Designing an antibody Fv against the chaperone NapD

The target is NapD from Rhodospirillales, or possibly one domain of it: MGPEDIGELHIASLLVQRDPGQAGMVRDGLAGVPGAELQIEEGAKAIVTVEGASAGDIAEALTRIQLLPGVMSAVMVFHHQEAGEPDGGAERGVP

The starting binder is a pair of heavy and light variable domains: VH: EVQLQQSGPELVKPGASVKVSCKASGYTSDKYSIYWVKQNHGESLEWIAYIDEKYVLPFYNQKFQGKATVTLDKSSSTAFMHLNSLTSEDSAVYYCARGIFSFEFWGQGTLVTVSA VL: QAVVTQESALTTSPGETVTLTCRSSTGAVTDENLPNWVQEKPDHLFSGLIGVFGIRFPGVPARFSGSLTGDKAVLTITGAQTEDEAIYFCALVLNQVWVFGGGTKLTVL

This is the structural model for those sequences.
Amino acid sequence: MGPEDIGELHIASLLVQRDPGQAGMVRDGLAGVPGAELQIEEGAKAIVTVEGASAGDIAEALTRIQLLPGVMSAVMVFHHQEAGEPDGGAERGVP
Amino acid sequence: EVQLQQSGPELVKPGASVKVSCKASGYTSDKYSIYWVKQNHGESLEWIAYIDEKYVLPFYNQKFQGKATVTLDKSSSTAFMHLNSLTSEDSAVYYCARGIFSFEFWGQGTLVTVSA
Amino acid sequence: QAVVTQESALTTSPGETVTLTCRSSTGAVTDENLPNWVQEKPDHLFSGLIGVFGIRFPGVPARFSGSLTGDKAVLTITGAQTEDEAIYFCALVLNQVWVFGGGTKLTVL
């Protein structure tokens, strides 16, 4: 955990599928994943965002969510990154 | 009920810049994003960018990289889009929209006319 | 360049069921494309109808429904009414870019 972690913000949006009858269990599991937040749910589908200081944090959170009891799948639909950038900053969040 | 109020029409010369505002009233859930959309000649729509309300983190359509800059002032619930180096191709109606991965609420549009 | 394709125009009559389609140049439309439907009424009055997962926004009449059928997103108006005459846009996320279709002009006679 170096100083570079302070200079980055990563946000990913995940499409999550799970059994509707297990939605409560999945919500409880998401509370245990740092940086994860449930945004929308309907039936077997949900959108969850994860935030982290690095791409590694996002990958770890994605893996944790994929392995939660009740989760059938989780795939990333958006990922963008902010590095501190007033000057000469490269664009980020390019799809 | 959420309402989006945009700034008034702009008539500008080529090479100038314009800043369009979009004030959201009502509120405030930090799960929403503000989207910016260009409508050409009352026809096609192009997505320009969005900015999420929680992190104030913009995300751009590559086509508009360098042309548009979007910001959000959370204290006034006002989003802004700055367009630089205007040409006649930038003449359009510009909309803001607000939603959670969606275009639920729309502003009334801001006409930008670039005329020599 | 990813393209979203919609019918350019459709005509229906009050009380009929009409189906609008939305196709992607990149492949079959799925929930990963976050399909959205937007209505433009005269004088550039835009409002959202259907969001992701087919969720109908509050205040949108129940006759509007969104679904995925085969390889495309579909907006169905069950029992069309004269006030439904409008332009309907589909928006999809394709390769992390929101892309609007060209819009379908619906005429209700």

The site lies mostly on the target's strands, where hydrophobic I11, L15, I40, I47 and F78 sit among charged E37, E42, K45 and E51. Binder residues are marked heavy or light, and unmarked residues are the target's. Numbering is sequential along each chain and follows no antibody scheme. All structures and outcomes are computed, so statements about binding describe predicted interface quality, with no experiment behind them. Each step applies script-chosen changes to the parent, the best design so far.

Step 1, heavy Y50->G + heavy F101->Y + light Q96->D, gives a better predicted binder and becomes the parent. In CDR-H3, the new tyrosine hydrogen-bonds to S13, stays against Q39 and I47, and trades F78 for I40. Glycine in CDR-H2 gives up contact with H80, while aspartate in CDR-L3 keeps glutamine's contacts with F78 and the H79 backbone. No single change can take the credit.

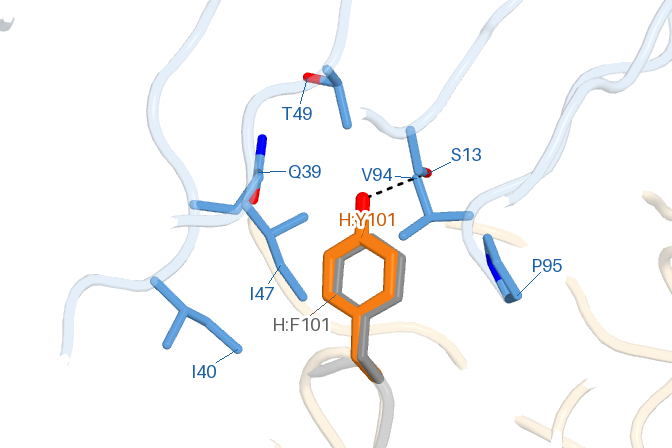
Heavy F101->Y, with the old side chain gray, the new one orange, and target residues including S13, Q39, I40 and I47 blue. The close-ups each come from a single predicted structure, whose polar contacts are dashed; the description keeps to bonds found in a majority of the models.

Step 2 is heavy Y35->R + heavy L57->I + heavy Y101->T, a poorer predicted binder. Threonine loses the S13 hydrogen bond and only grazes I40 and I47. Isoleucine in CDR-H2 meets I11 and E51, and neither residue at heavy 35, in CDR-H1, holds a lasting contact. The Fv moves on the target, and heavy Y55 loses I11 and its bond to E51, making the cause hard to locate.

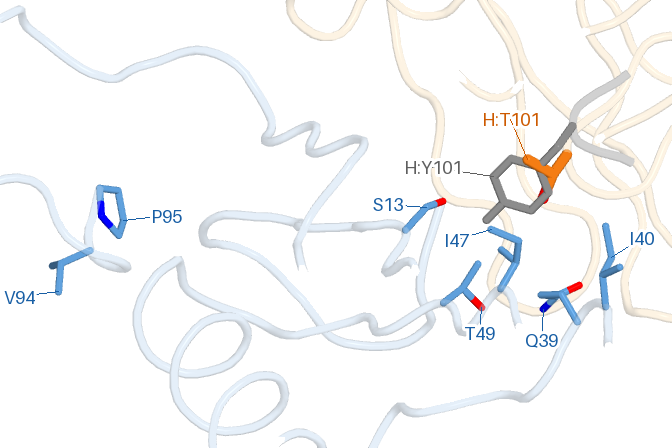
Heavy Y101->T beside target S13, Q39, I40 and I47.

In step 3, heavy D52->Y leaves predicted binding about the same, so the parent stays. Where aspartate brushed I11, this CDR-H2 tyrosine rests against it and hydrogen-bonds to H80. Heavy Y55 loses its bond to E51, which may offset the gain.

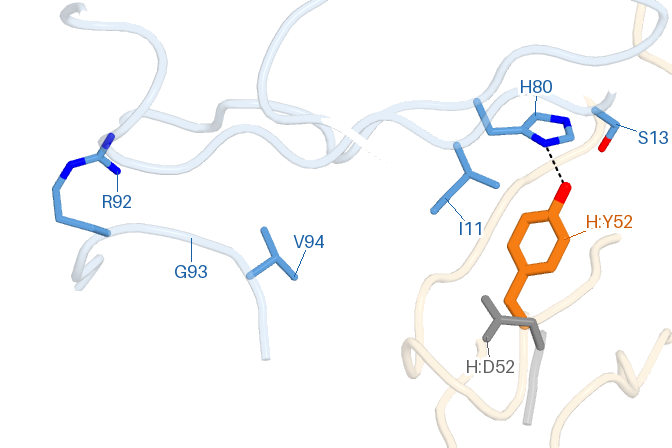
Heavy D52->Y near target I11, S13 and H80.

Step 4 combines heavy K31->H + heavy L57->R + heavy Y101->M and is a poorer predicted binder. Histidine in CDR-H1 exchanges a hydrogen bond to the L38 backbone for contact with Q39. Methionine still reaches S13 and I47 but lacks tyrosine's hydrogen bond. Arginine gains L9 and a salt bridge to E82, apparently too little to rescue the combination.

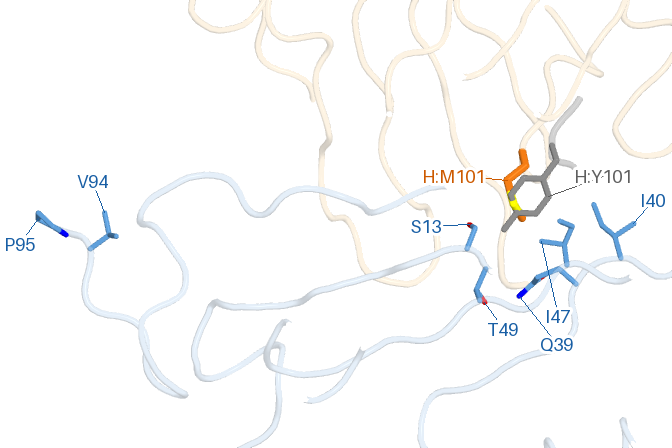
Heavy Y101->M with target S13, Q39, I40 and I47.

With light F53->Y, step 5 is a far poorer predicted binder. This CDR-L2 phenylalanine lies among L15, I40, E42, K45, A46 and I47. Tyrosine keeps all but I40 and even hydrogen-bonds to the A46 backbone. The contacts do not explain so large a drop, though burying a hydroxyl here may cost more than the bond repays.

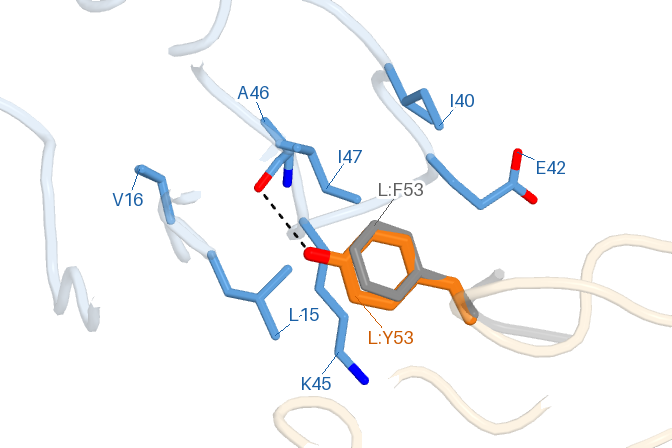
Light F53->Y among target L15, I40, E42, K45, A46 and I47.

Step 6, light F53->Q, is a far poorer predicted binder too. The Fv cannot be placed reliably, so its contacts are unknown. A flexible, polar amide is probably a poor substitute for a flat, nonpolar ring against L15 and I47.

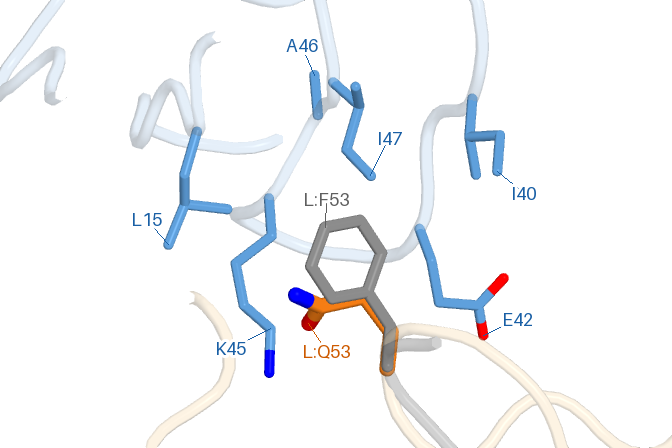
Light F53->Q laid onto the parent's pose, near target L15, I40 and I47.

Step 7 makes heavy Y101->T alone, and predicted binding is essentially unchanged. The S13 bond and most of the ring's packing disappear, as does the bond from heavy Y55 to E51. New contacts may compensate: heavy K31 with E37, heavy D52 with I11, and heavy L57 with Q81. The tyrosine is thus replaceable in this parent, and its loss alone does not explain step 2.

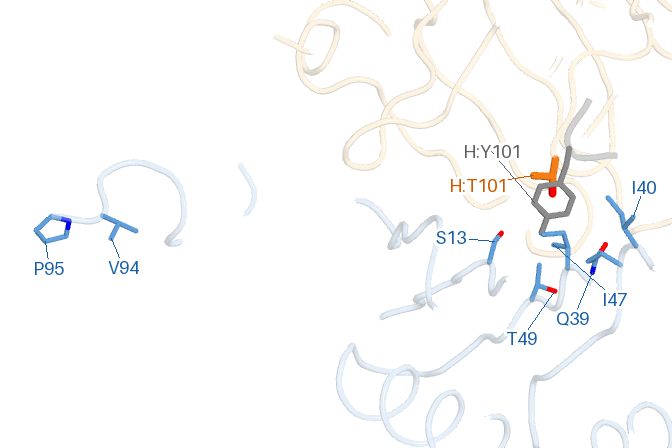
Heavy Y101->T facing target S13, Q39, I40 and I47.

In step 8, heavy F59->I + heavy Y101->W + light F53->W yields a far poorer predicted binder. No dependable complex emerges to compare with the parent, where heavy F59 in CDR-H2 lies against H80, V94 and P95. Tryptophan may be too bulky at the sensitive light 53 position, but the other changes could also be responsible.

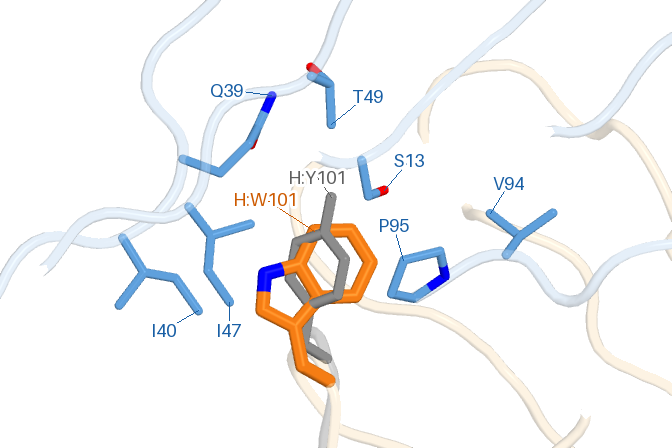
Heavy Y101->W with target S13, Q39, I40 and I47.

Step 9 pairs heavy L57->F + light V97->L and is a poorer predicted binder. Heavy L57 only skims I11 and H80, whereas phenylalanine covers both along with L9, Q81 and E82. Light 97, in CDR-L3, stays at the edge of F78, and heavy Y55 loses its E51 bond. Broader contact does not by itself improve a design.

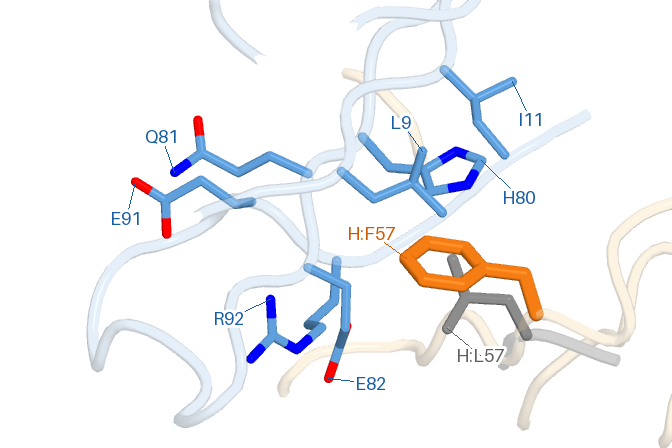
Heavy L57->F near target L9, I11, H80, Q81 and E82.

Light L34->G, in step 10, makes a far poorer predicted binder. Removing this CDR-L1 side chain ends its contact with V77. Heavy Y101 leaves S13 and picks up V77, and heavy Y55 loses its E51 bond. The leucine may both cover a hydrophobic spot and brace neighbouring CDR-H3.

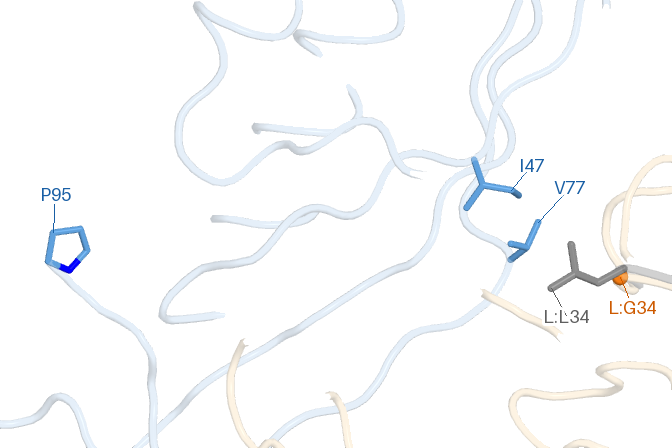
Light L34->G beside target I47, V77 and P95.

Step 11, heavy L57->F + light I55->K, is a poorer predicted binder. Phenylalanine spreads over the same residues as in step 9. In CDR-L2, isoleucine rested against E42, but lysine hardly reaches it and forms no salt bridge despite the opposite charge. Both designs with heavy F57 fall behind, although neither tests it alone.

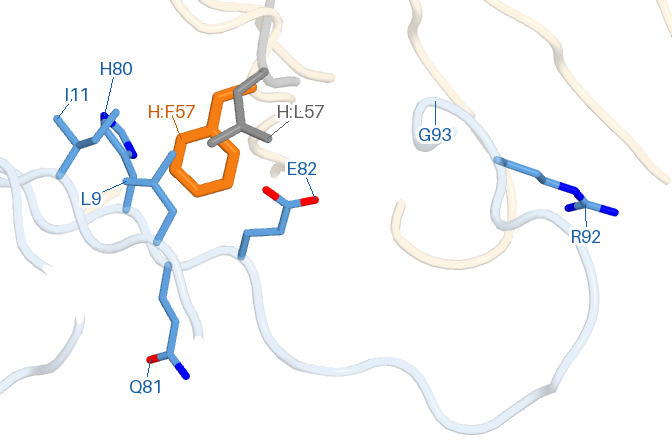
Heavy L57->F with target L9, I11, H80, Q81 and E82.

Step 12 brings heavy L57->R + heavy F59->Y + heavy Y101->S, a comparable predicted binder that is not kept. The Fv settles differently, with arginine salt-bridging E82 and tyrosine contacting F78 and H80 but not V94 or P95. Serine makes only faint contacts. Heavy D52 gains a hydrogen bond to H80 as heavy Y55 loses its own to E51, so gains and losses seem to cancel.

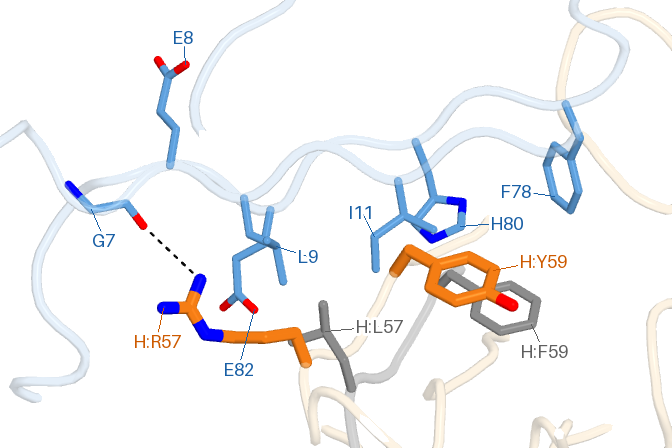
Heavy L57->R + heavy F59->Y near target L9, I11, F78, H80 and E82.

In step 13, heavy I100->R + light V93->L produces a better predicted binder, the new parent. Isoleucine in CDR-H3 touched only I40. Arginine keeps that contact and hydrogen-bonds to both the side chain and backbone of Q39, a task suited to its long stem and donor-rich tip. Leucine in CDR-L3 sits against F78 as valine did. The Fv repositions, bringing light E32 onto L15 and breaking the bond from heavy K31 to L38. Arginine is the more visible contributor, but this step does not separate the changes.

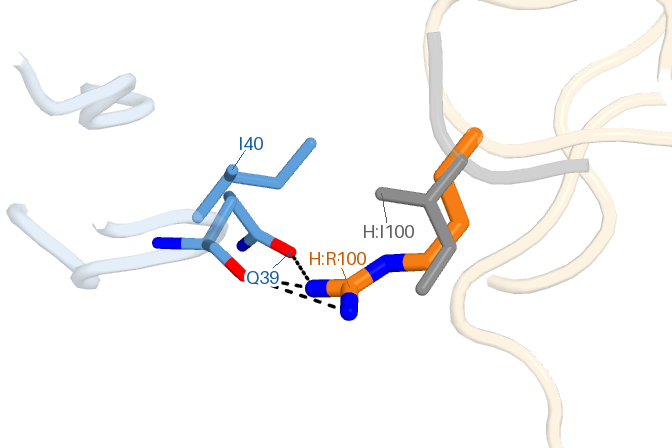
Heavy I100->R beside target Q39 and I40.

Step 14, light D96->Q, is a better predicted binder and is carried forward. In its parent, aspartate touches F78 but no longer bonds to H79. Restoring the starting glutamine keeps F78 and adds hydrogen bonds to the backbone of V77 and H79. An amide both donates and accepts, which probably suits an exposed strand better than a shorter carboxylate that only accepts. A change inherited from a successful combination can be worth undoing.

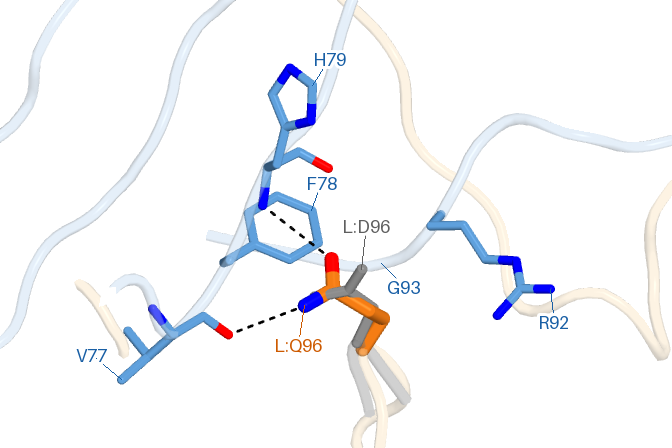
Light D96->Q alongside target V77, F78 and H79.

With heavy R100->F, step 15 is a poorer predicted binder. The ring lies against Q39 and I40 but cannot make arginine's hydrogen bonds. Heavy Y101 also loses Q39, and light V52 loses I40. Nonpolar bulk seems insufficient here and may disturb its neighbours.

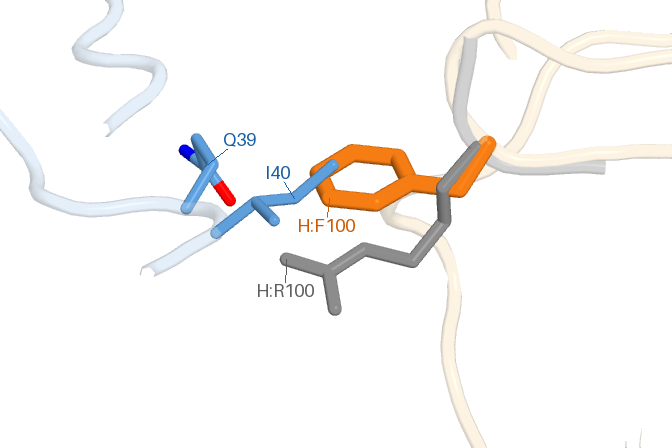
Heavy R100->F with target Q39 and I40.

Step 16 is heavy P58->N, which gives a poorer predicted binder. The CDR-H2 proline only brushed E91, while asparagine brings a backbone hydrogen bond with H80. However, the Fv changes position and light Q96 loses its bond to V77. Proline may matter mainly by holding the loop's shape.

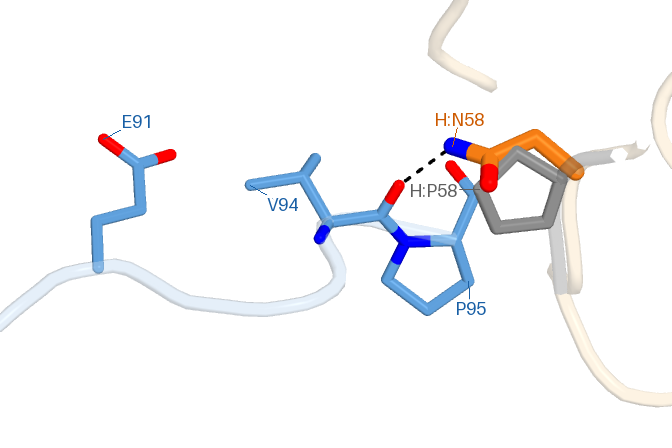
Heavy P58->N near target E91, V94 and P95.

In step 17, heavy F59->M + heavy R100->Y is a poorer predicted binder. Methionine retains F78 but gives up H80 and G93 through P95. Tyrosine preserves the hydrogen bonds to Q39, yet heavy Y101 and light V52 lose the same contacts as in step 15, and heavy Y55 no longer nestles against E51. Either change could account for the decline.

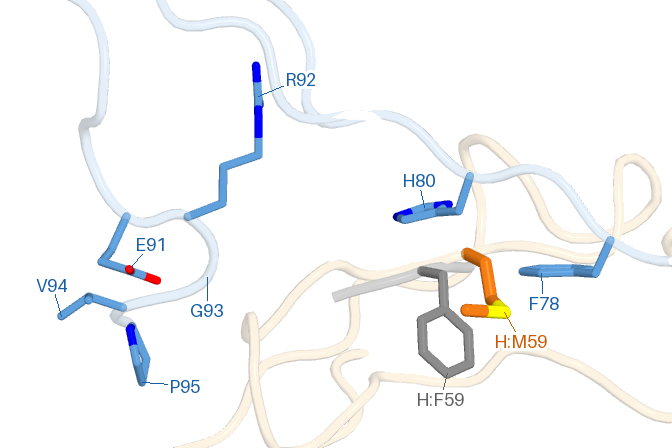
Heavy F59->M among target F78, H80, G93, V94 and P95.

The best design is the one from step 14, a far better predicted binder than the start, with a confidently modelled interface. It carries heavy Y50->G + heavy I100->R + heavy F101->Y + light V93->L, with light 96 back to glutamine.

Its sequence is: VH: EVQLQQSGPELVKPGASVKVSCKASGYTSDKYSIYWVKQNHGESLEWIAGIDEKYVLPFYNQKFQGKATVTLDKSSSTAFMHLNSLTSEDSAVYYCARGRYSFEFWGQGTLVTVSA VL: QAVVTQESALTTSPGETVTLTCRSSTGAVTDENLPNWVQEKPDHLFSGLIGVFGIRFPGVPARFSGSLTGDKAVLTITGAQTEDEAIYFCALLLNQVWVFGGGTKLTVL

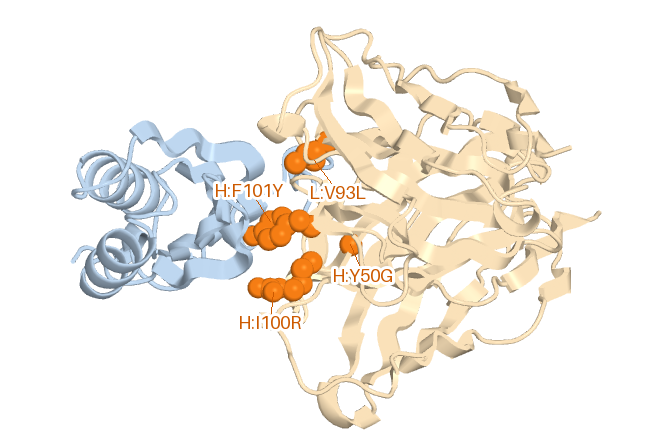
The final complex, with the target pale blue, the binder pale orange, and side chains that differ from the start as orange spheres.

Against NapD, the predictions most clearly favor phenylalanine at light 53, over L15, I40 and I47, and leucine at light 34, near V77. They also favor side chains that hydrogen-bond to the target's backbone: glutamine at light 96 for V77 and H79, and arginine at heavy 100 for Q39. Heavy F59 supplies a ring against F78, H80 and the target's tail, next to a proline worth keeping at heavy 58. Heavy Y101 bonds to S13, though threonine does about as well in an earlier parent. Heavy Y55 against L9, I11 and E51, and the salt bridges from heavy K54 to E37 and light D31 to K45, remain in the interface but are never varied.

The predictions disfavor adding polarity at light 53, stripping the side chain from light 34, aspartate in place of glutamine at light 96, and phenylalanine in place of arginine at heavy 100. Combinations that add bulk or charge at heavy 57 bring no improvement, and a new hydrogen bond or salt bridge is no assurance of better predicted binding.